Mutating a minibinder against TreC

The target was TreC from Twortvirinae, possibly a single domain of it: MYKLKGEISMITEKQNNIINVLENEGLEVDGSQGYYIIQDSEGHSITMDFVEDYYAEILDNDLRATTVSLDQEHLLLTEVLDALDYDFEEVL

The starting minibinder was: NHIEIDITKTPLKDKPGFLRLTAIKRIINEDGEVEEEKEVSKTGPDDINMETIREFLKYARSQ

Structure prediction before any mutation:
Amino acid sequence: MYKLKGEISMITEKQNNIINVLENEGLEVDGSQGYYIIQDSEGHSITMDFVEDYYAEILDNDLRATTVSLDQEHLLLTEVLDALDYDFEEVL
Amino acid sequence: NHIEIDITKTPLKDKPGFLRLTAIKRIINEDGEVEEEKEVSKTGPDDINMETIREFLKYARSQ
Repeated sequence: MYKLKGEISMITEKQNNIINVLENEGLEVDGSQGYYIIQDSEGHSITMDFVEDYYAEILDNDLRATTVSLDQEHLLLTEVLDALDYDFEEVL
Repeated sequence: NHIEIDITKTPLKDKPGFLRLTAIKRIINEDGEVEEEKEVSKTGPDDINMETIREFLKYARSQ
């Protein structure tokens, strides 16, 4: 059982790690029980669903979905950023 | 490899208030090439919400 943004939800450790990866990149992740809205700093948003225990499905606003393994953290982040139609650079 | 699914909505001429959801499922290799492509469709009411889309994606993934 893992807590996300003040809600108690039943997600796995790998699923929780993916949410943390997305939040560490500056994205807002809001939702529970495997269903999330991911929003960037400009207000663009997409949805993410956990599929079984090992995958995430990223659905963009053109009804295009990509399913990626939770073990491929960099690919998943890339697909989220692509779904947000976002030319993102990491500047600290 | 990863899976891409594109969903399109097509109104039904003979059934007002209904549409066909069509999903094209593609398996994409590491080089970006399509290794497999499948089409599935399902008819339903045209007041599609996100839950309906997510259930249709679940159906398309299983086919």

Every structure and outcome described here was computed, so the verdicts reflect predictions and not measured affinities.

1. The first variant combined K9F and R61W and was strongly disfavored by the calculation relative to the starting design, which remained the template. Binder Lys9, on the first strand, had rested against target Leu63, while Arg61, on the helix, had touched target Val51 and formed a salt bridge with Glu57. The variant could not be placed reliably. Tryptophan cannot replace that charge pair, a plausible cause, although neither mutation was tested alone.

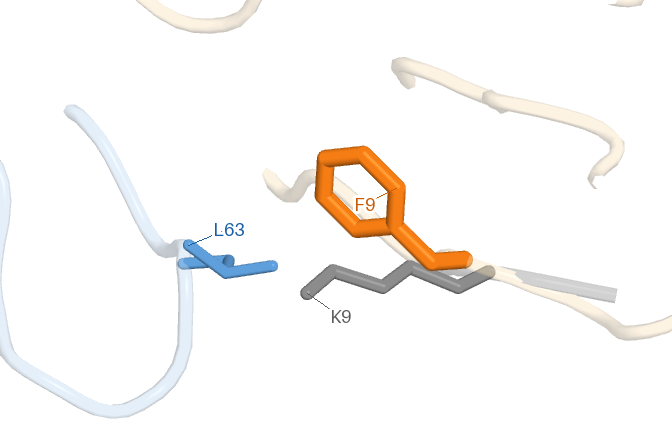
K9F near target Leu63, with the variant laid onto the earlier pose, the old side chain gray, the new one orange and target residues blue. Dashes in these pictures mark polar contacts in a single prediction; the text follows the consensus of the predictions, so the two can differ.

2. N1L with A23G was favored and became the template. Binder Asn1 had only grazed target Gln72, whereas Leu1 lay against target Tyr55 and made a backbone hydrogen bond with Ser69. This extended the pairing of binder residues 3, 5 and 7 with target Thr67, Ala65 and Leu63. Binder His2 left target Thr66, and position 23 had no lasting target contact before or after. Leucine offers the more visible explanation, but an indirect effect of glycine cannot be excluded.

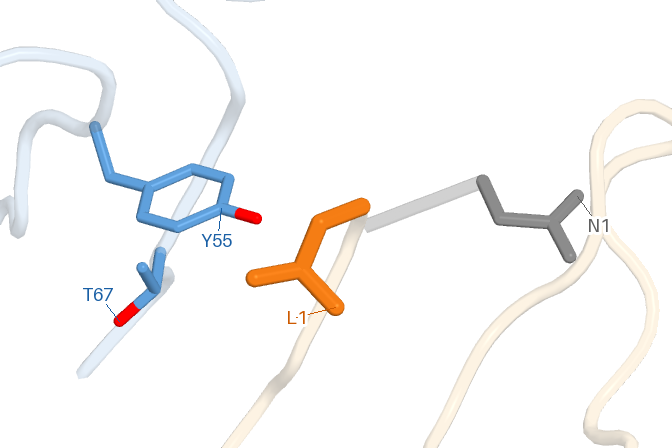
N1L near target Tyr55 and Thr67, with the old binder laid onto the new pose.

3. H2I and E4I together were neither favored nor disfavored, so the template stayed. Binder Ile2 touched target Leu75 as histidine had, and Ile4 remained against target Arg64 without glutamate's salt bridge. Binder Leu1 also lost its contacts with target Tyr55 and Ser69. The contacts do not explain why these losses carried no evident cost.

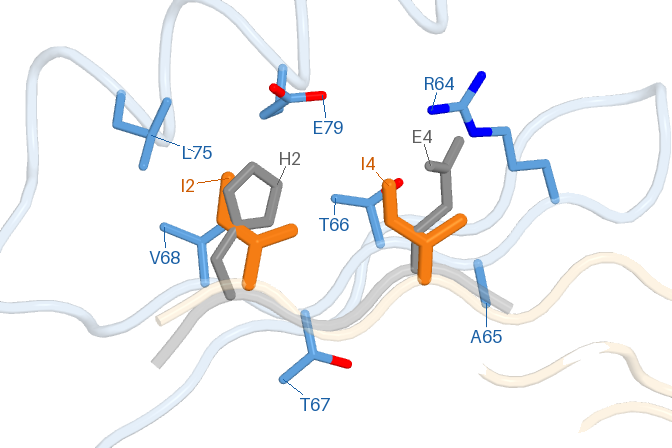
H2I and E4I beside target Arg64 through Val68, Leu75 and Glu79.

4. A variant carrying H2F, D6T and R54K was disfavored. Binder Phe2 reached target Thr66 and Val68 as well as Leu75, while position 6 stayed marginal. Binder Lys54 exchanged arginine's contact with target Tyr35 for a hydrogen bond to Thr47 and a salt bridge with Asp49, and binder Met50 met target Leu59. However, binder Leu1 came away from target Tyr55 and Ser69. The losses may have outweighed the gains, though Leu1 had let go harmlessly in variant 3.

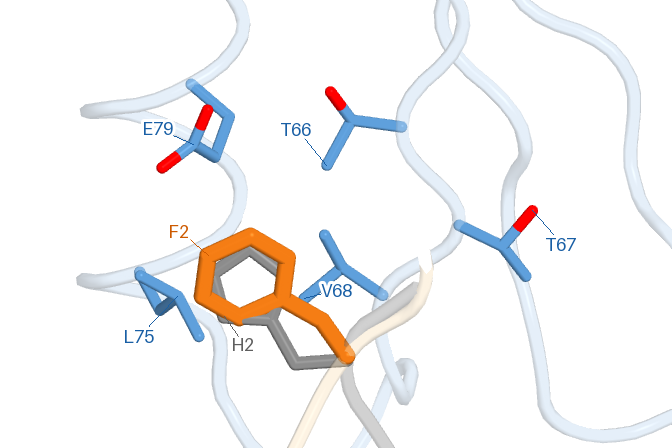
H2F among target Thr66, Thr67, Val68, Leu75 and Glu79.

5. Pairing E4I with I5F gave a strongly disfavored variant. Binder position 4 again lost its salt bridge to target Arg64. Binder Phe5 kept the backbone bond to target Ala65 and added packing there, while binder Ile53 shifted from target Leu63 to Leu59, which binder Met50 also reached. Since E4I had been tolerated alongside H2I, suspicion falls on the phenylalanine, whose bulk may have altered how the helix sat against the strand.

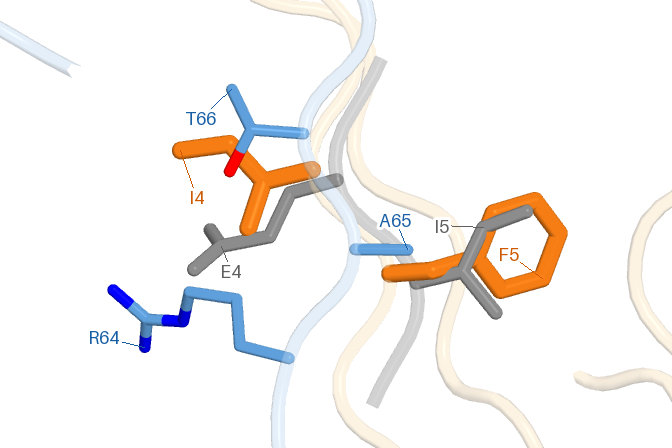
E4I and I5F opposite target Arg64, Ala65 and Thr66.

6. L57E and R61M, both in the helix, were strongly disfavored by the calculation. Binder Leu57 had nestled against target Glu57 and Ala65, and binder Arg61 had paired with that same glutamate. No dependable pose emerged. The mutations put a negative charge near an acidic target residue while removing its positive partner, so repulsion is a reasonable inference.

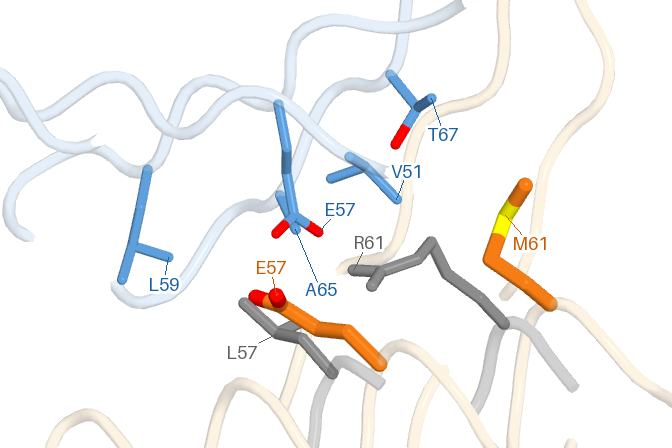
L57E and R61M with target Val51, Glu57, Leu59, Ala65 and Thr67.

7. The combination of I7T, L57I and R61K was disfavored. Binder Thr7 kept isoleucine's contacts with target Leu63 and added a hydrogen bond to its backbone. Binder Ile57 touched target Leu59 and Ala65 instead of Glu57 and Ala65, and binder Met50 also reached Leu59. Binder Lys61 preserved the salt bridge but traded packing against target Val51 for a hydrogen bond to Thr67. The new polar bonds may have been poor compensation for the original fit, since polar groups must shed water to form them.

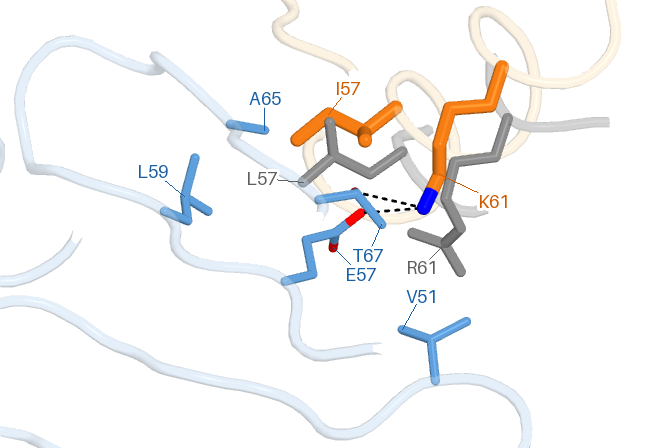
L57I and R61K facing target Val51, Glu57, Leu59, Ala65 and Thr67.

8. With I3F and L57N, the design was strongly disfavored. In the template, binder Ile3 paired through its backbone with target Thr67, and binder Leu57 covered target Ala65. The variant's placement was too uncertain for contacts to be assigned. Polar asparagine may have suited leucine's site poorly, or the phenyl ring may have crowded the strand.

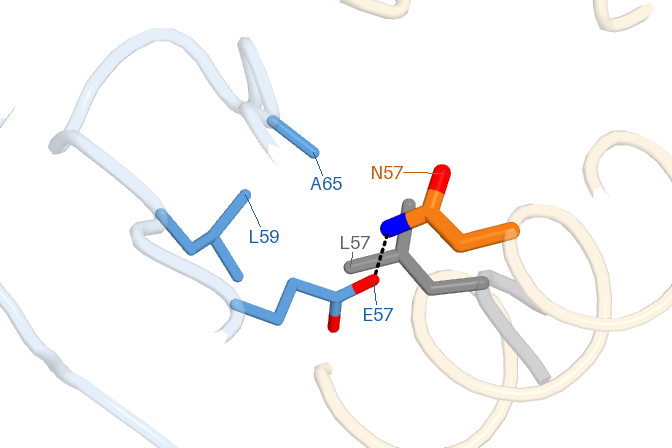
L57N near target Glu57, Leu59 and Ala65.

9. I7N plus L57F was also strongly disfavored. Binder Ile7 had both packed against target Leu63 and bonded to its backbone, and the variant had no trustworthy pose. Asparagine offers less nonpolar surface to that leucine, while phenylalanine at binder position 57 may have been too large for the space over target Ala65. Either could account for the result.

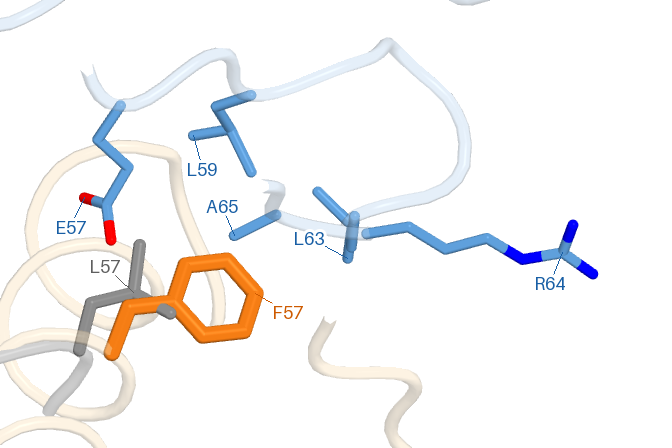
L57F with target Glu57, Leu59, Leu63, Arg64 and Ala65.

10. For L1N, D6T and G44I together, the calculation disfavored the variant. Restoring binder Asn1 replaced the contacts to target Tyr55 and Ser69 with a glancing one to Gln72, although binder His2 gained target Thr66 and Val68. Binder position 6 still only brushed the target, and position 44 made no lasting contact. The result agrees with a useful role for Leu1 without isolating it.

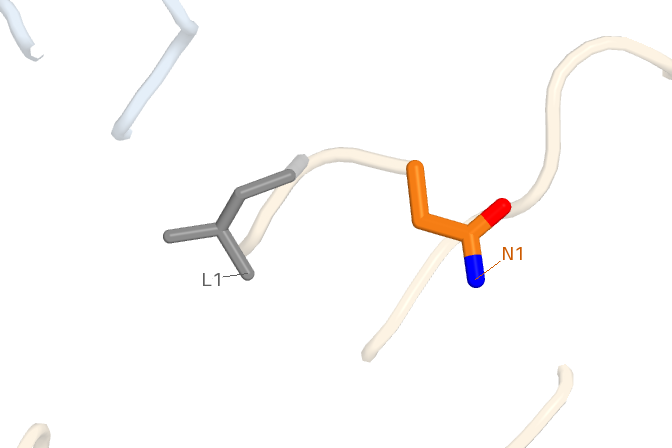
L1N, with the old binder laid onto the new pose and no target residue close enough to draw.

11. L1F and E4L were disfavored as a pair. Binder Phe1 still lay against target Tyr55 but lacked the backbone bond to Ser69. Binder Leu4 touched target Thr66, giving up glutamate's packing and salt bridge with Arg64, and binder His2 gained target Val68. Nonpolar contact apparently did not make up for the polar links lost here.

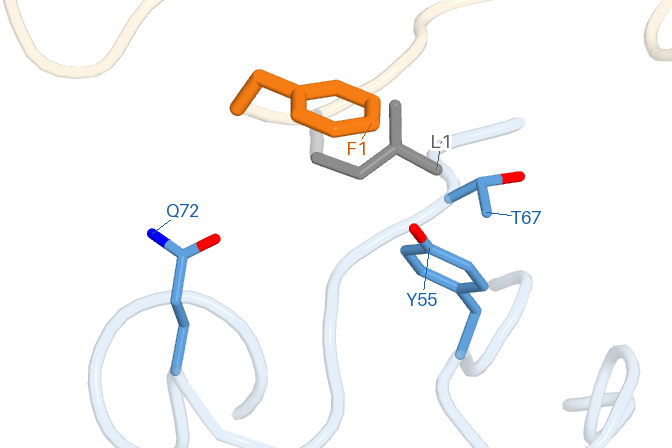
L1F beside target Tyr55, Thr67 and Gln72.

12. I3L, K9V and G44L were favored by the calculation, and all three entered the template. Binder Leu3 kept the backbone bond to target Thr67 and now packed against it too, perhaps because leucine branches farther from the backbone than isoleucine. Binder Met50 gained contact with target Leu59. Binder Val9, like the lysine it replaced, scarcely reached target Leu63, and position 44 remained without a steady contact. Either might have acted through the binder's fold, so the credit belongs to the set.

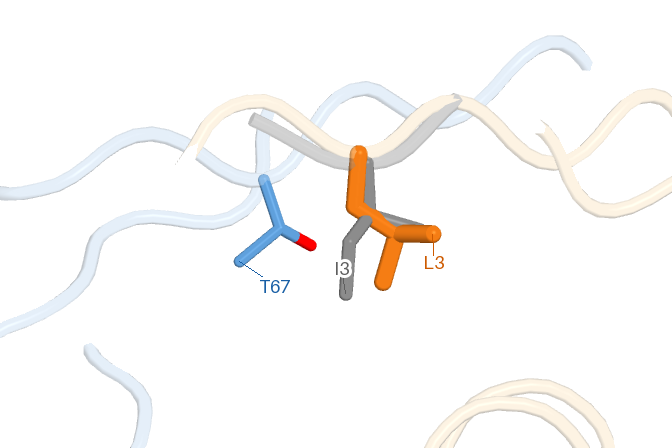
I3L next to target Thr67.

13. Against this template, I7F with M50F was disfavored. Binder Phe7 retained its contacts with target Leu63 and reached Leu59. Binder Phe50, however, lost methionine's hold on that Leu59 and only skimmed target Tyr35, while binder Arg54 stopped packing against target Asp49. Rigid rings may have fitted this patch less well than the aliphatic side chains did.

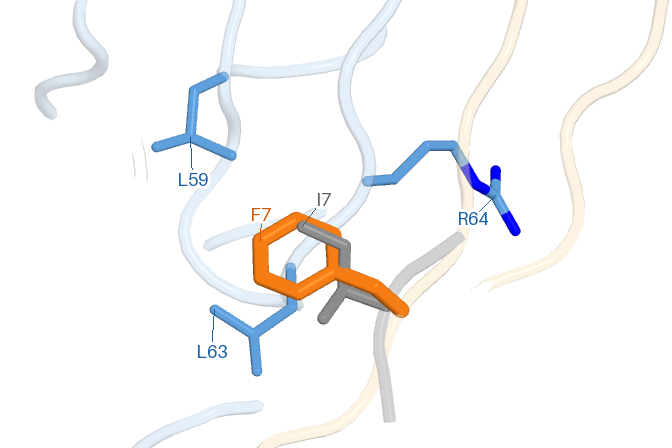
I7F near target Leu59, Leu63 and Arg64.

14. The variant with I5T, M50P and R54A was strongly disfavored. Binder Thr5 preserved the backbone bond to target Ala65, but Pro50 lost target Leu59, which binder Ile53 now touched. Binder Ala54 made none of arginine's contacts with target Tyr35 and Asp49, including the salt bridge. That loss is a likely contributor, though proline may also have disturbed the helix and threonine the nonpolar core.

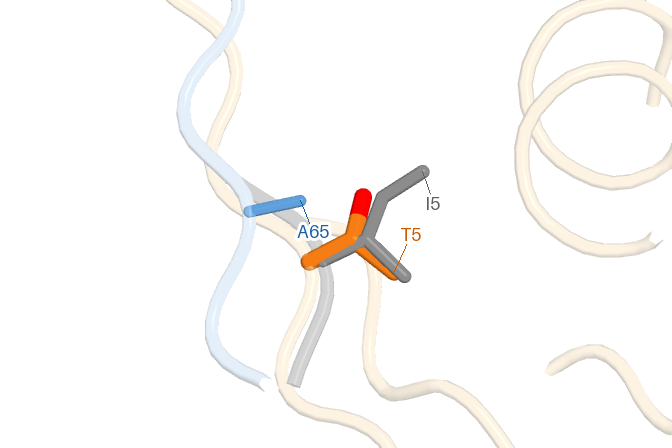
I5T opposite target Ala65.

15. L1I together with I5F was disfavored. Binder Ile1 held on to target Tyr55 and Ser69 but lacked the hydrogen bond that Leu1's backbone made to Gln72 in this template. Binder Phe5 again added packing on target Ala65, and binder Ile53 again met target Leu59. The resemblance to variant 5 suggests that a ring at position 5 unsettled the neighboring packing.

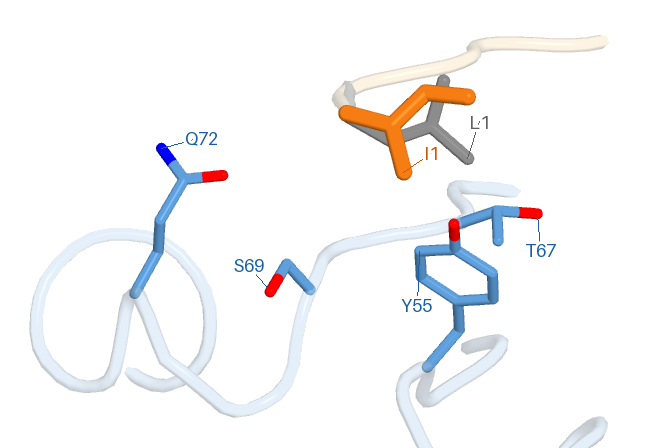
L1I among target Tyr55, Thr67, Ser69 and Gln72.

16. Introducing L1S, L3Q and R54W left the design disfavored. Binder Trp54 spread across target Tyr35, Thr47, Met48, Asp49, Glu57 and Leu59 and hydrogen-bonded to Thr47, but forfeited the Asp49 salt bridge. Binder Glu4, Ile5 and Met50 gained interactions with target Arg64, Ala65 and Tyr35, respectively. Meanwhile binder Ser1 disengaged, Gln3 kept only its backbone bond to target Thr67, and His2 left target Leu75. Broader contact elsewhere apparently could not offset the lost charge pair and the loosened strand end.

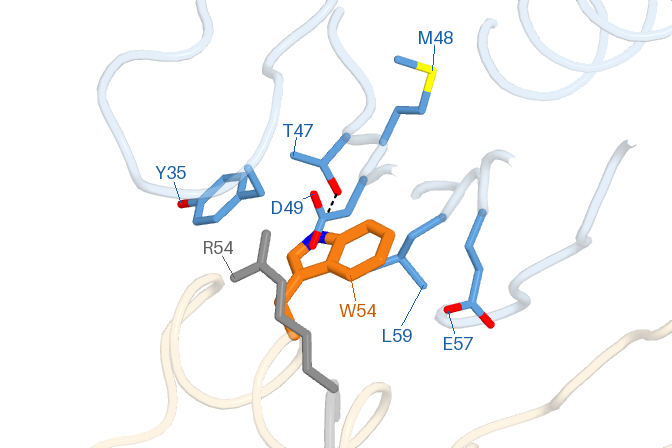
R54W with target Tyr35, Thr47, Met48, Asp49, Glu57 and Leu59.

The best design overall was variant 12, carrying N1L, I3L, K9V, A23G and G44L. It was strongly favored over the starting design, and its interface was predicted with confidence.

Its sequence was: LHLEIDITVTPLKDKPGFLRLTGIKRIINEDGEVEEEKEVSKTLPDDINMETIREFLKYARSQ

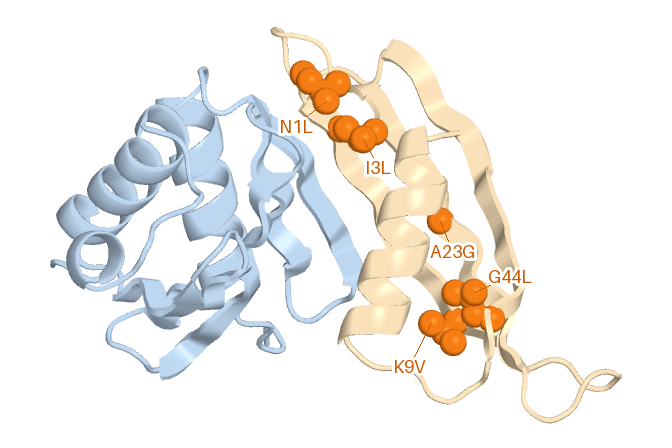
The final complex, with the target pale blue, the binder pale orange and side chains that differ from the start as orange spheres.

The predictions favored a binder that paired its first strand with the target, through backbone bonds from positions 1, 3, 5 and 7 to target Ser69, Thr67, Ala65 and Leu63. Aliphatic side chains suited this strand: leucine at 1 against target Tyr55, leucine at 3 against Thr67, and isoleucine at 5 and 7. On the binder's helix, the preferred arrangement set nonpolar Met50, Ile53 and Leu57 over target Leu59, Leu63 and Ala65, with binder Arg54 and Arg61 bridging to target Asp49 and Glu57 while leaning on Tyr35 and Val51.

Variants were disfavored when they put aromatic rings or small polar residues at those strand positions, or replaced binder Met50, Leu57 or either arginine, even when they gained contacts. Because mutations always came in groups, these preferences are inferences about individual positions. Taken together, they favor an intact strand pairing, moderately sized nonpolar side chains and long, positively charged partners for target Asp49 and Glu57.